Fitting a minibinder to human ARL4C

The site on human ADP-ribosylation factor-like protein 4C (ARL4C) posed a mixed chemical problem: a binder had to cover an aromatic patch while accommodating the histidines, charged side chains and exposed backbone around it. All structures and binding outcomes here were computed, and none was measured.

Target sequence: GNISSNISAFQSLHIVMLGLDSAGKTTVLYRLKFNEFVNTVPTIGFNTEKIKLSNGTAKGISCHFWDVGGQEKLRPLWKSYSRCTDGIIYVVDSVDVDRLEEAKTELHKVTKFAENQGTPLLVIANKQDLPKSLPVAEIEKQLALHELIPATTYHVQPACAIIGEGLTEGMDKLYEMILKRRKSLKQKKKR

Starting 90-residue binder: MLEELEKLKKELEDALSKIDSMSDKEKTETSDKYLKIVSEALKNDPGYMAILNGIIKFNDQVEPKYKKKVVKGMILLVDIKIDRIKEAQQ

Co-folded model of the target and the binder:
Amino acid sequence: GNISSNISAFQSLHIVMLGLDSAGKTTVLYRLKFNEFVNTVPTIGFNTEKIKLSNGTAKGISCHFWDVGGQEKLRPLWKSYSRCTDGIIYVVDSVDVDRLEEAKTELHKVTKFAENQGTPLLVIANKQDLPKSLPVAEIEKQLALHELIPATTYHVQPACAIIGEGLTEGMDKLYEMILKRRKSLKQKKKR
Amino acid sequence: MLEELEKLKKELEDALSKIDSMSDKEKTETSDKYLKIVSEALKNDPGYMAILNGIIKFNDQVEPKYKKKVVKGMILLVDIKIDRIKEAQQ
């Protein structure tokens, strides 16, 4: 159905982007900002951007993005930056199968915090243009995403950040999940 | 509270516009000054303070050339809080 209707009460969405180093998080961020590929450098700490989405059913929605560095020493900060967010984007390297268990462990740490339960999750299965990339069904299995249900709704989106494929579809799904959650929370408050 | 946050945002934006011309000492003093002010403004909001503590930790570890990121982080955090207050007033 059509669930892209605007909620006029929104000023902006607060979104945190997480993922292991080299997964392509910063490429995703700047592809969303500029709608083109931008060469990026390794993230020092974090990057922040306020972006008005330019495509899809979420076109025109302003988003505050926190792109938090993925190196091991920065991961303790992930729980701090994910609090008070409307949604979490988790970027995964679909070819780097040796690190999928590491990616799983870090994702579950973030989603297990009580303050983070219920926050919609978009998993970007990046680098799907490469021939050795795992299909999304296998990514979902190896990340054990089924264990997040029912507390955390999620969507796994195949993408190639370098060329921009999949990103609009992913953001549309994340927006849908955010709207659905806000409607659910509003109904609970009325009771 | 909204008026105070709007004023703080403007001060942070002014600091951001000048930070590239600041000396290393001035950059550090500016980031430290505003972290204290933003901390006081958000002290009763544990969610926002958790984010700010991450920014403070980053600030304590980085060279002056990265202090611009600290200021940008504070602006975004304050802006989110402003937006949430305006949303709640509707």

Binder helix 3 laid I51, I55 and F58 across the patch formed by target F46, W66 and Y81, while helix 4 ran over the neighboring strands and loops. Below, target residues are labelled as such, and all others belong to the binder. Each design was made from the incumbent, the best design up to that point.

1. Predicted binding after L12→I/A50→D/L52→V was reduced, so the start remained the incumbent. On helix 3, D50 replaced alanine's packing against target R83 with a salt bridge, but I51 lost target W66 and I55 lost target F46. Positions 12 and 52 had no consistent target contact, and no single edit could be blamed.

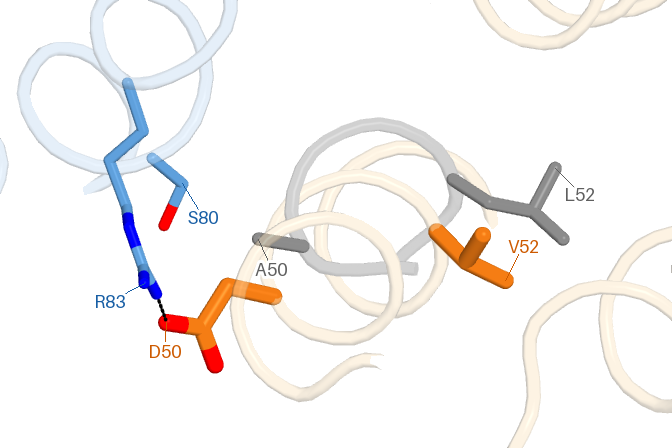
A50→D and L52→V with target S80 and R83, showing old side chains in gray, new ones in orange and target residues in blue. The close-ups each come from a single predicted structure, whose polar contacts are dashed; the text follows the consensus of the predictions, so the two can differ.

2. Compared with the incumbent, the binder carrying D83→H showed a loss of predicted affinity and was dropped. This helix 4 aspartate had hydrogen-bonded to target S12. Histidine only rested against that serine, bonding instead to target K50, and E87 lost its salt bridge to target R182. A small acid may have suited this spot better.

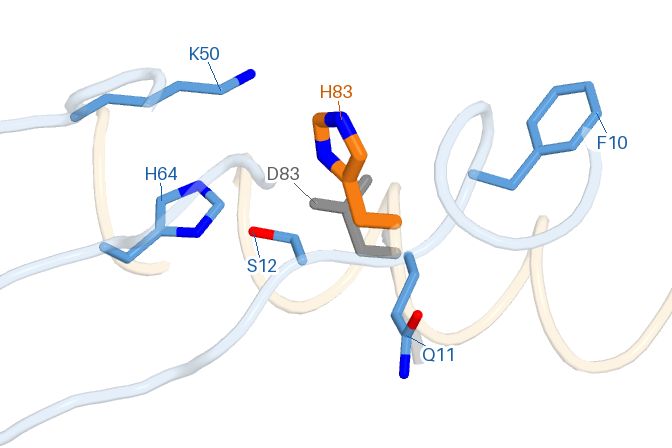
D83→H with target F10, S12 and K50.

3. What G47→E/Y48→W did was probably to lower predicted affinity, and the incumbent stayed. In helix 3, glutamate packed against target C84, which glycine had only grazed, while tryptophan kept tyrosine's contact with the same cysteine. The extra bulk brought no evident benefit.

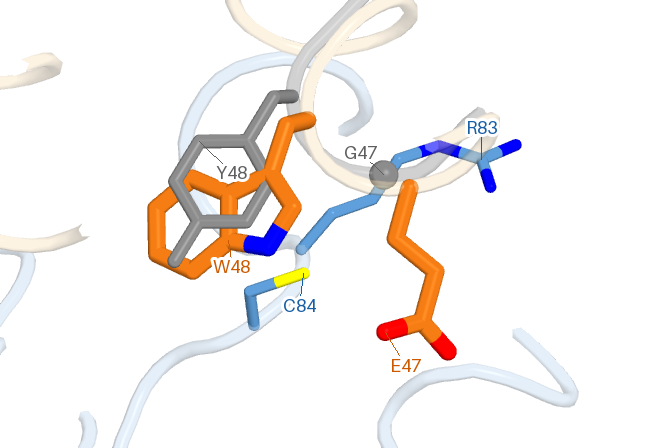
G47→E and Y48→W with target R83 and C84.

4. Modelled binding after E87→Y was about unchanged, and the edit was not kept. Near the end of helix 4, tyrosine gave up the salt bridge to target R182, hydrogen-bonded to target S8 and lay against target S8 and Q11. The exchange seemed roughly even.

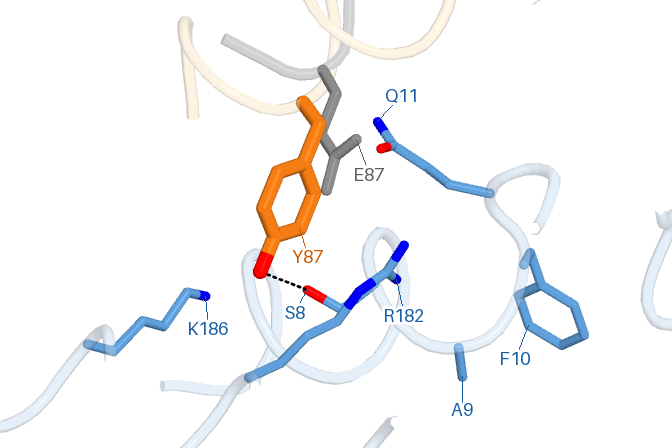
E87→Y with target S8, Q11 and R182.

5. Relative to the incumbent, the design carrying A50→E lost predicted affinity and was discarded. Glutamate formed a salt bridge with target R83 and a hydrogen bond with target S80. However, K69 lost its bond to the backbone of target F46, and E87 its pairing with target R182. These losses may have outweighed the local gain.

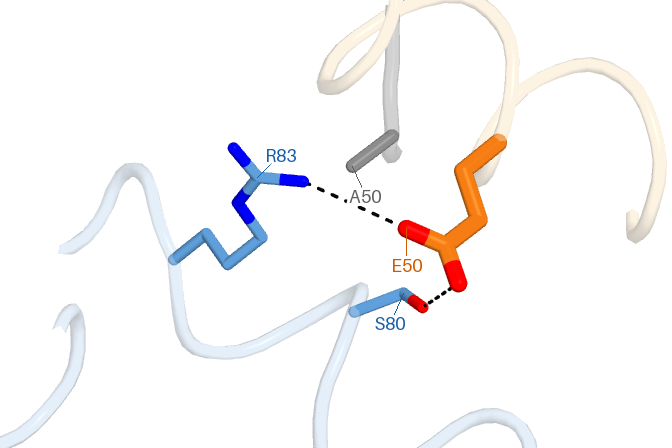
A50→E with target S80 and R83.

6. The effect of A50→D/D60→K was to lower computed affinity, leaving the incumbent in place. D50 again paired with target R83, while D79 lost its hydrogen bond to target H64. Position 60, also on helix 3, made no lasting target contact with either charge, and its share of the loss was unknown.

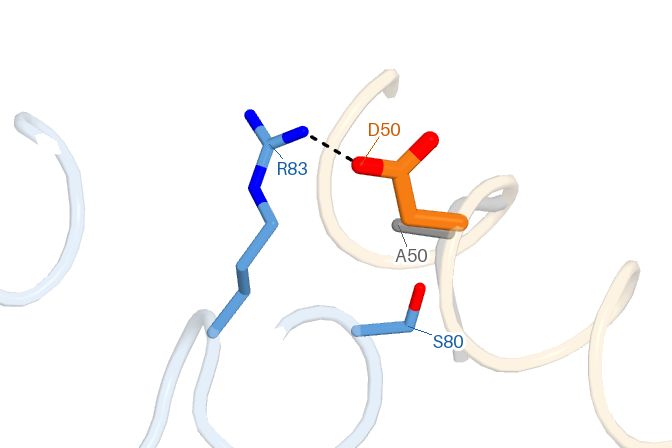
A50→D with target S80 and R83.

7. Predicted binding after G54→M/G73→V/L77→R was greatly reduced, and the edits were dropped. G54 on helix 3 had skimmed target L77 and Y81, while the binder's G73 and L77 on helix 4 had brushed target W66. The new binder could not be placed reliably, so crowding by the larger side chains was only an inference.

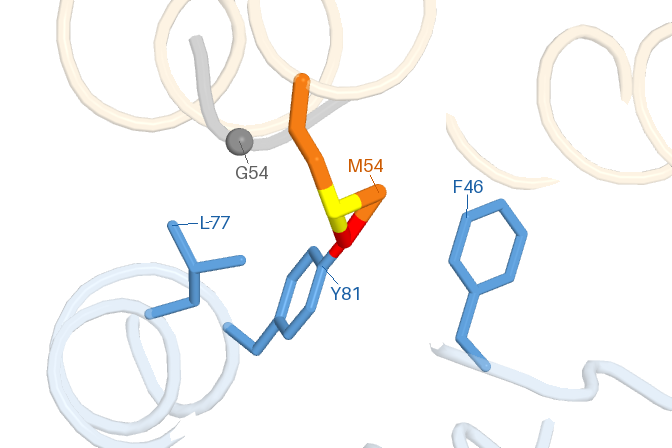
G54→M with target F46, L77 and Y81.

8. Against the incumbent, the binder carrying G73→F showed a large loss of predicted affinity and was rejected. Glycine had sat just within reach of target F46, T48 and W66, and with phenylalanine no trustworthy complex emerged. Having no side chain probably let helix 4 approach closely: sparse contacts need not mean spare room.

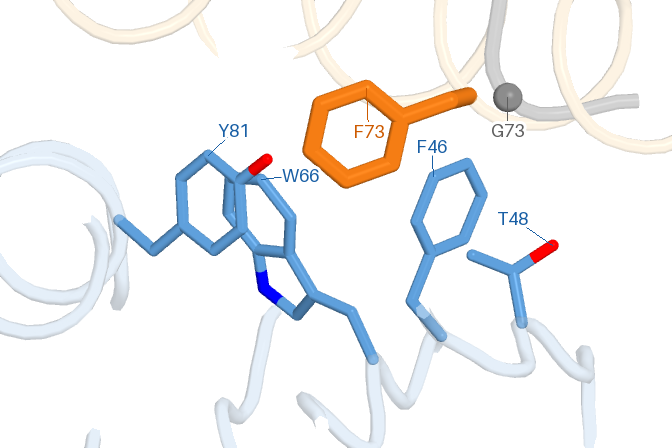
G73→F with target F46, T48 and W66.

9. What K72→Y/G73→L/L76→S did was to lower predicted affinity sharply, so the incumbent stood. The binding geometry became uncertain. Leucine again put bulk at position 73, and serine removed the hydrophobic side chain that had covered target T48, H64 and W66. Either could have hurt, as could replacing K72 beside target T48.

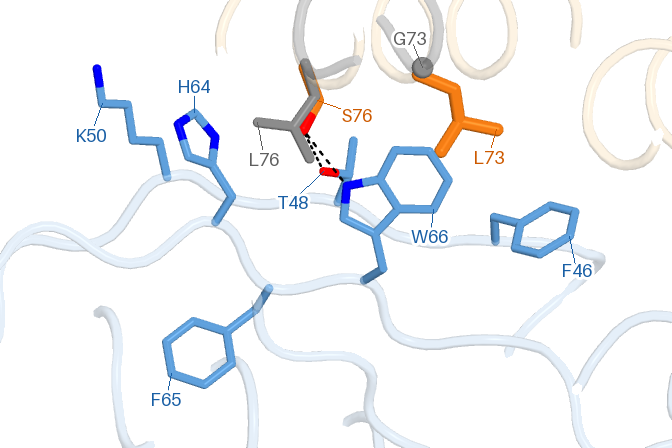
L76→S and G73→L with target F46, T48, H64 and W66.

10. Computed binding after P46→E was essentially unchanged, and the incumbent was retained. Like proline, glutamate at this helix 3 position scarcely reached target R83. Placing opposite charges near each other was not enough to form a salt bridge.

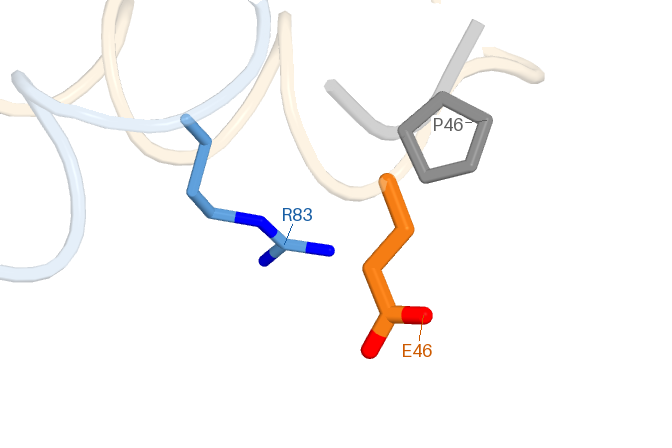
P46→E with target R83.

11. Compared with the incumbent, the design carrying E4→K/L52→F/I80→T lost predicted affinity and was set aside. On helix 4, I80 had packed against target H14 and H64, whereas threonine touched and hydrogen-bonded to target H14. Positions 4 (helix 1) and 52 made no steady contact with the target, and the contacts alone did not explain the loss.

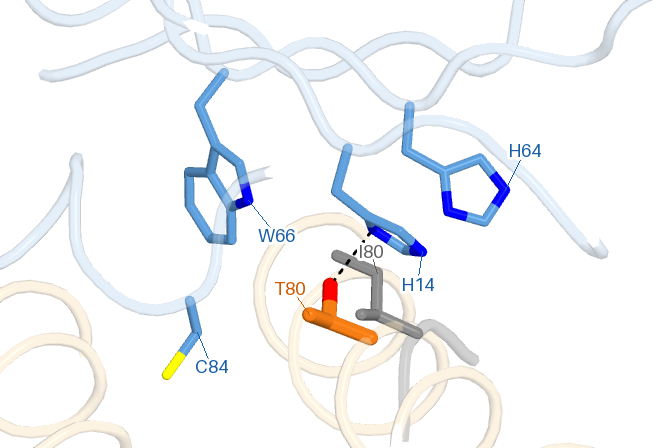
I80→T with target H14 and H64.

12. The edit E87→I lowered modelled affinity and was not kept. Isoleucine traded the salt bridge to target R182 for packing against target A9 and Q11. Tyrosine had lost the same bridge without penalty, so the difference may have been isoleucine's inability to make a side-chain hydrogen bond.

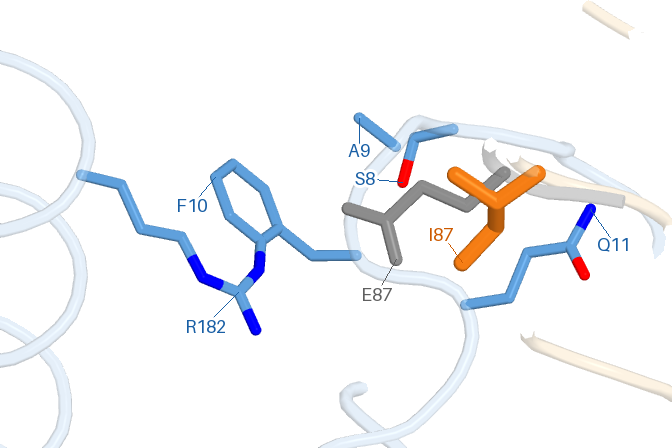
E87→I with target A9, Q11 and R182.

13. Predicted binding after I80→T alone was slightly improved, and this design became the incumbent. Threonine gave up packing on target H64 but stayed against target H14 and added a hydrogen bond to it. A hydroxyl plausibly suited these polar rings. The result also pointed to E4→K, L52→F or both as the liability in design 11.

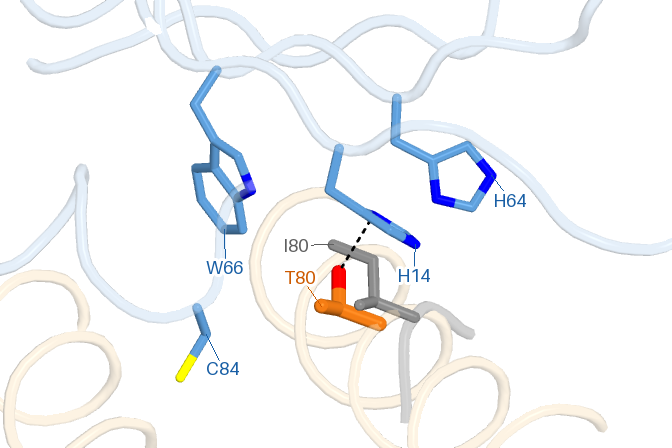
I80→T with target H14, H64, W66 and C84.

14. Relative to the incumbent, the binder carrying P46→E/K57→A/Q61→T showed a large gain in predicted affinity and took its place. E46 still hardly reached target R83, and helix 3 positions 57 and 61 had no stable target contact before or after. Elsewhere, I51 gained packing on target R83, G54 gained a backbone hydrogen bond with target Y81, and T80 switched its hydrogen bond from target H14 to target H64. The helices may have settled differently, but direct contacts did not explain the gain, and no edit could be credited alone.

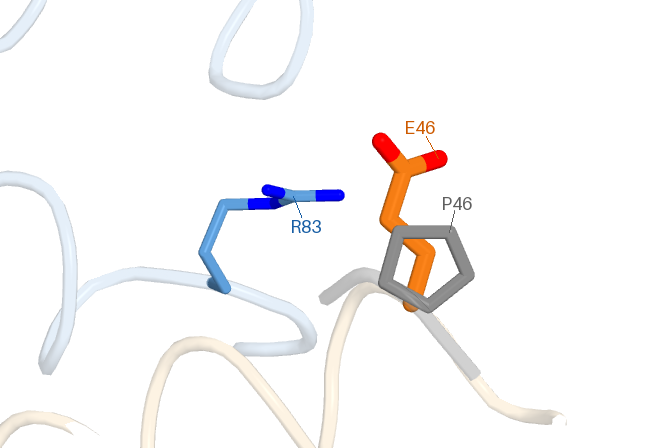
P46→E with target R83.

15. The effect of A50→D/G54→A/L76→N was to lower predicted affinity slightly, so the incumbent stayed. D50 added a salt bridge to target R83, and A54 packed against target Y81 in place of glycine's backbone bond. N76 hydrogen-bonded to target T48 and still touched target W66, but lacked leucine's contacts with target K50 and H64.

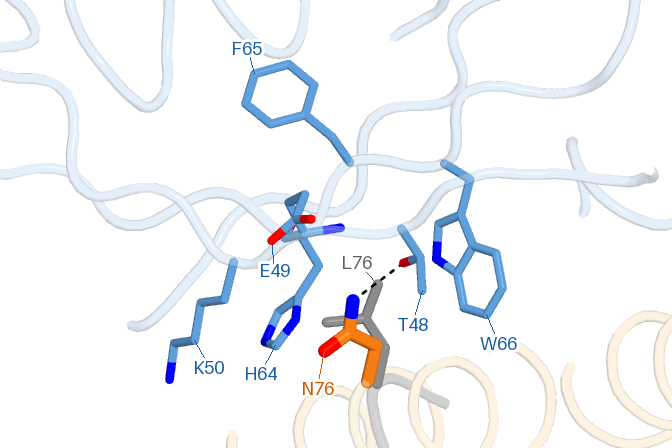
L76→N with target T48, K50, H64 and W66.

16. Predicted binding after A50→D/G54→A was improved, making this the incumbent. D50 paired with target R83, and alanine's methyl group lay against target Y81, although positions 54 and 55 lost their backbone bonds to that tyrosine. Acids at position 50 had previously appeared only in poorer designs, so A54 or the altered background may have mattered, but neither edit was tested alone. Comparison with design 15 did isolate L76→N as harmful, probably through lost hydrophobic packing.

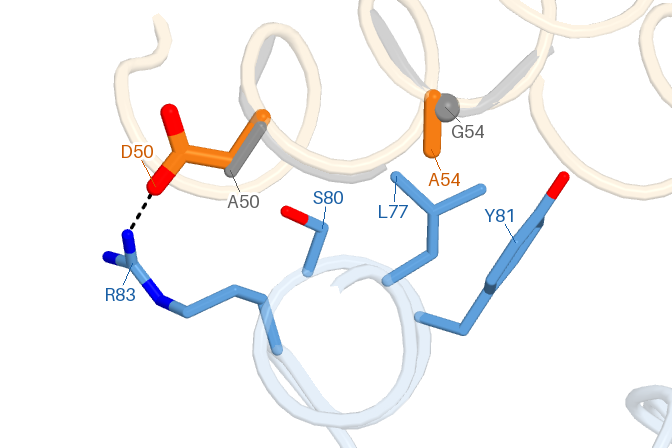
G54→A and A50→D with target L77, S80, Y81 and R83.

17. Against the incumbent, the design carrying I51→H/K72→H/T80→L showed a large loss of computed affinity and was discarded. H51 bonded to target H14 but put a polar ring where isoleucine had met target W66 and Y81. H72 exchanged a salt bridge with target E49 for a bond to the backbone of target T48, and L80 could not hydrogen-bond to target H64. Any of these could have contributed.

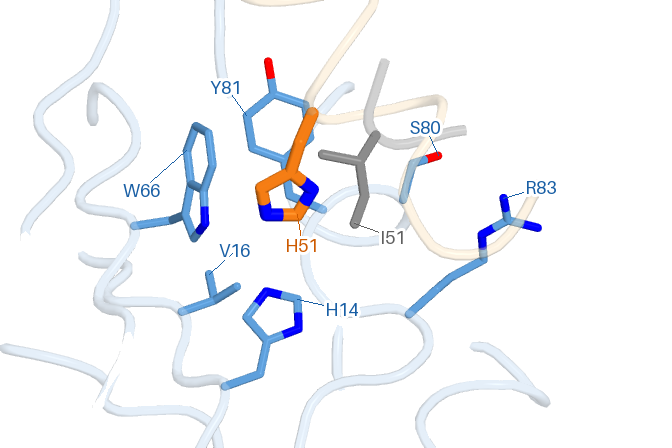
I51→H with target H14, W66 and Y81.

18. What K69→M/R84→I did was to lower predicted affinity greatly, and neither edit was kept. On helix 4, K69 had hydrogen-bonded to target N47 and the backbone of target I44 and F46, while R84 had engaged target D86 and the backbone of target S12. No dependable bound structure emerged, plausibly because nonpolar side chains could not replace these interactions.

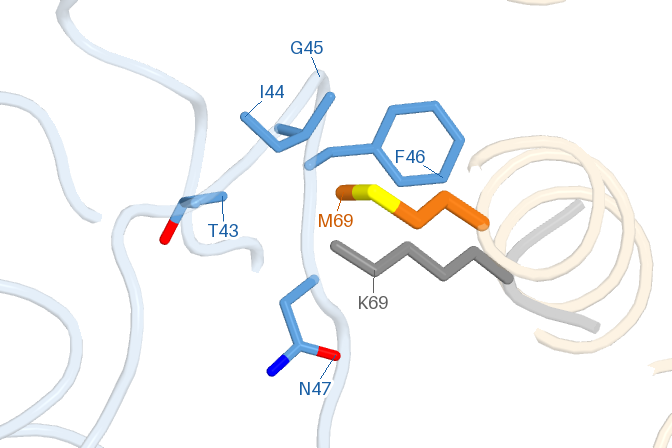
K69→M with target I44, F46 and N47.

The best design overall was design 16, which carried P46→E/A50→D/G54→A/K57→A/Q61→T/I80→T and was predicted to bind far better than the start.

Final sequence: MLEELEKLKKELEDALSKIDSMSDKEKTETSDKYLKIVSEALKNDEGYMDILNAIIAFNDTVEPKYKKKVVKGMILLVDTKIDRIKEAQQ

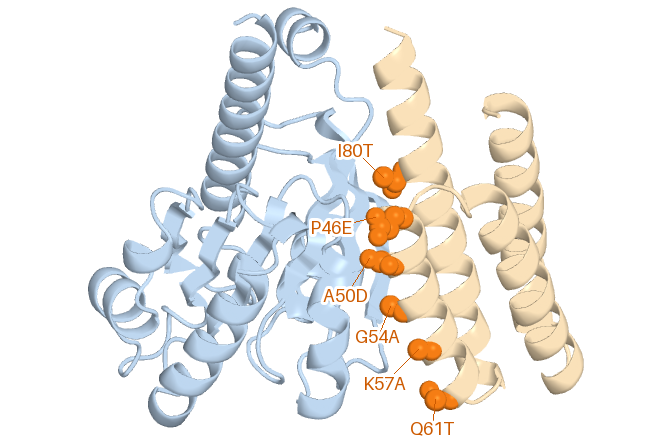
The final complex, with the target pale blue, the binder pale orange and side chains that differ from the start as orange spheres.

The predictions favored a hydrophobic center, with I51, A54, I55 and F58 over target F46, W66 and Y81, and L76 across target T48, H64 and W66. Around it they favored matched polar groups: K69 at the backbone of target I44 and F46, T80 at target H14 and H64, D83 at target S12, and a hydrogen-bonding side chain at position 87. Salt bridges joined K72 to target E49, D79 to target K50 and R84 to target D86, though none was tested in isolation. D50 was favored only together with A54, and E46, A57 and T61 as a set.

The predictions argued against bulk at G73, a small polar residue at position 76, and making K69 and R84 nonpolar together. They also gave no reason to expect tighter binding from an added salt bridge to target R83 alone.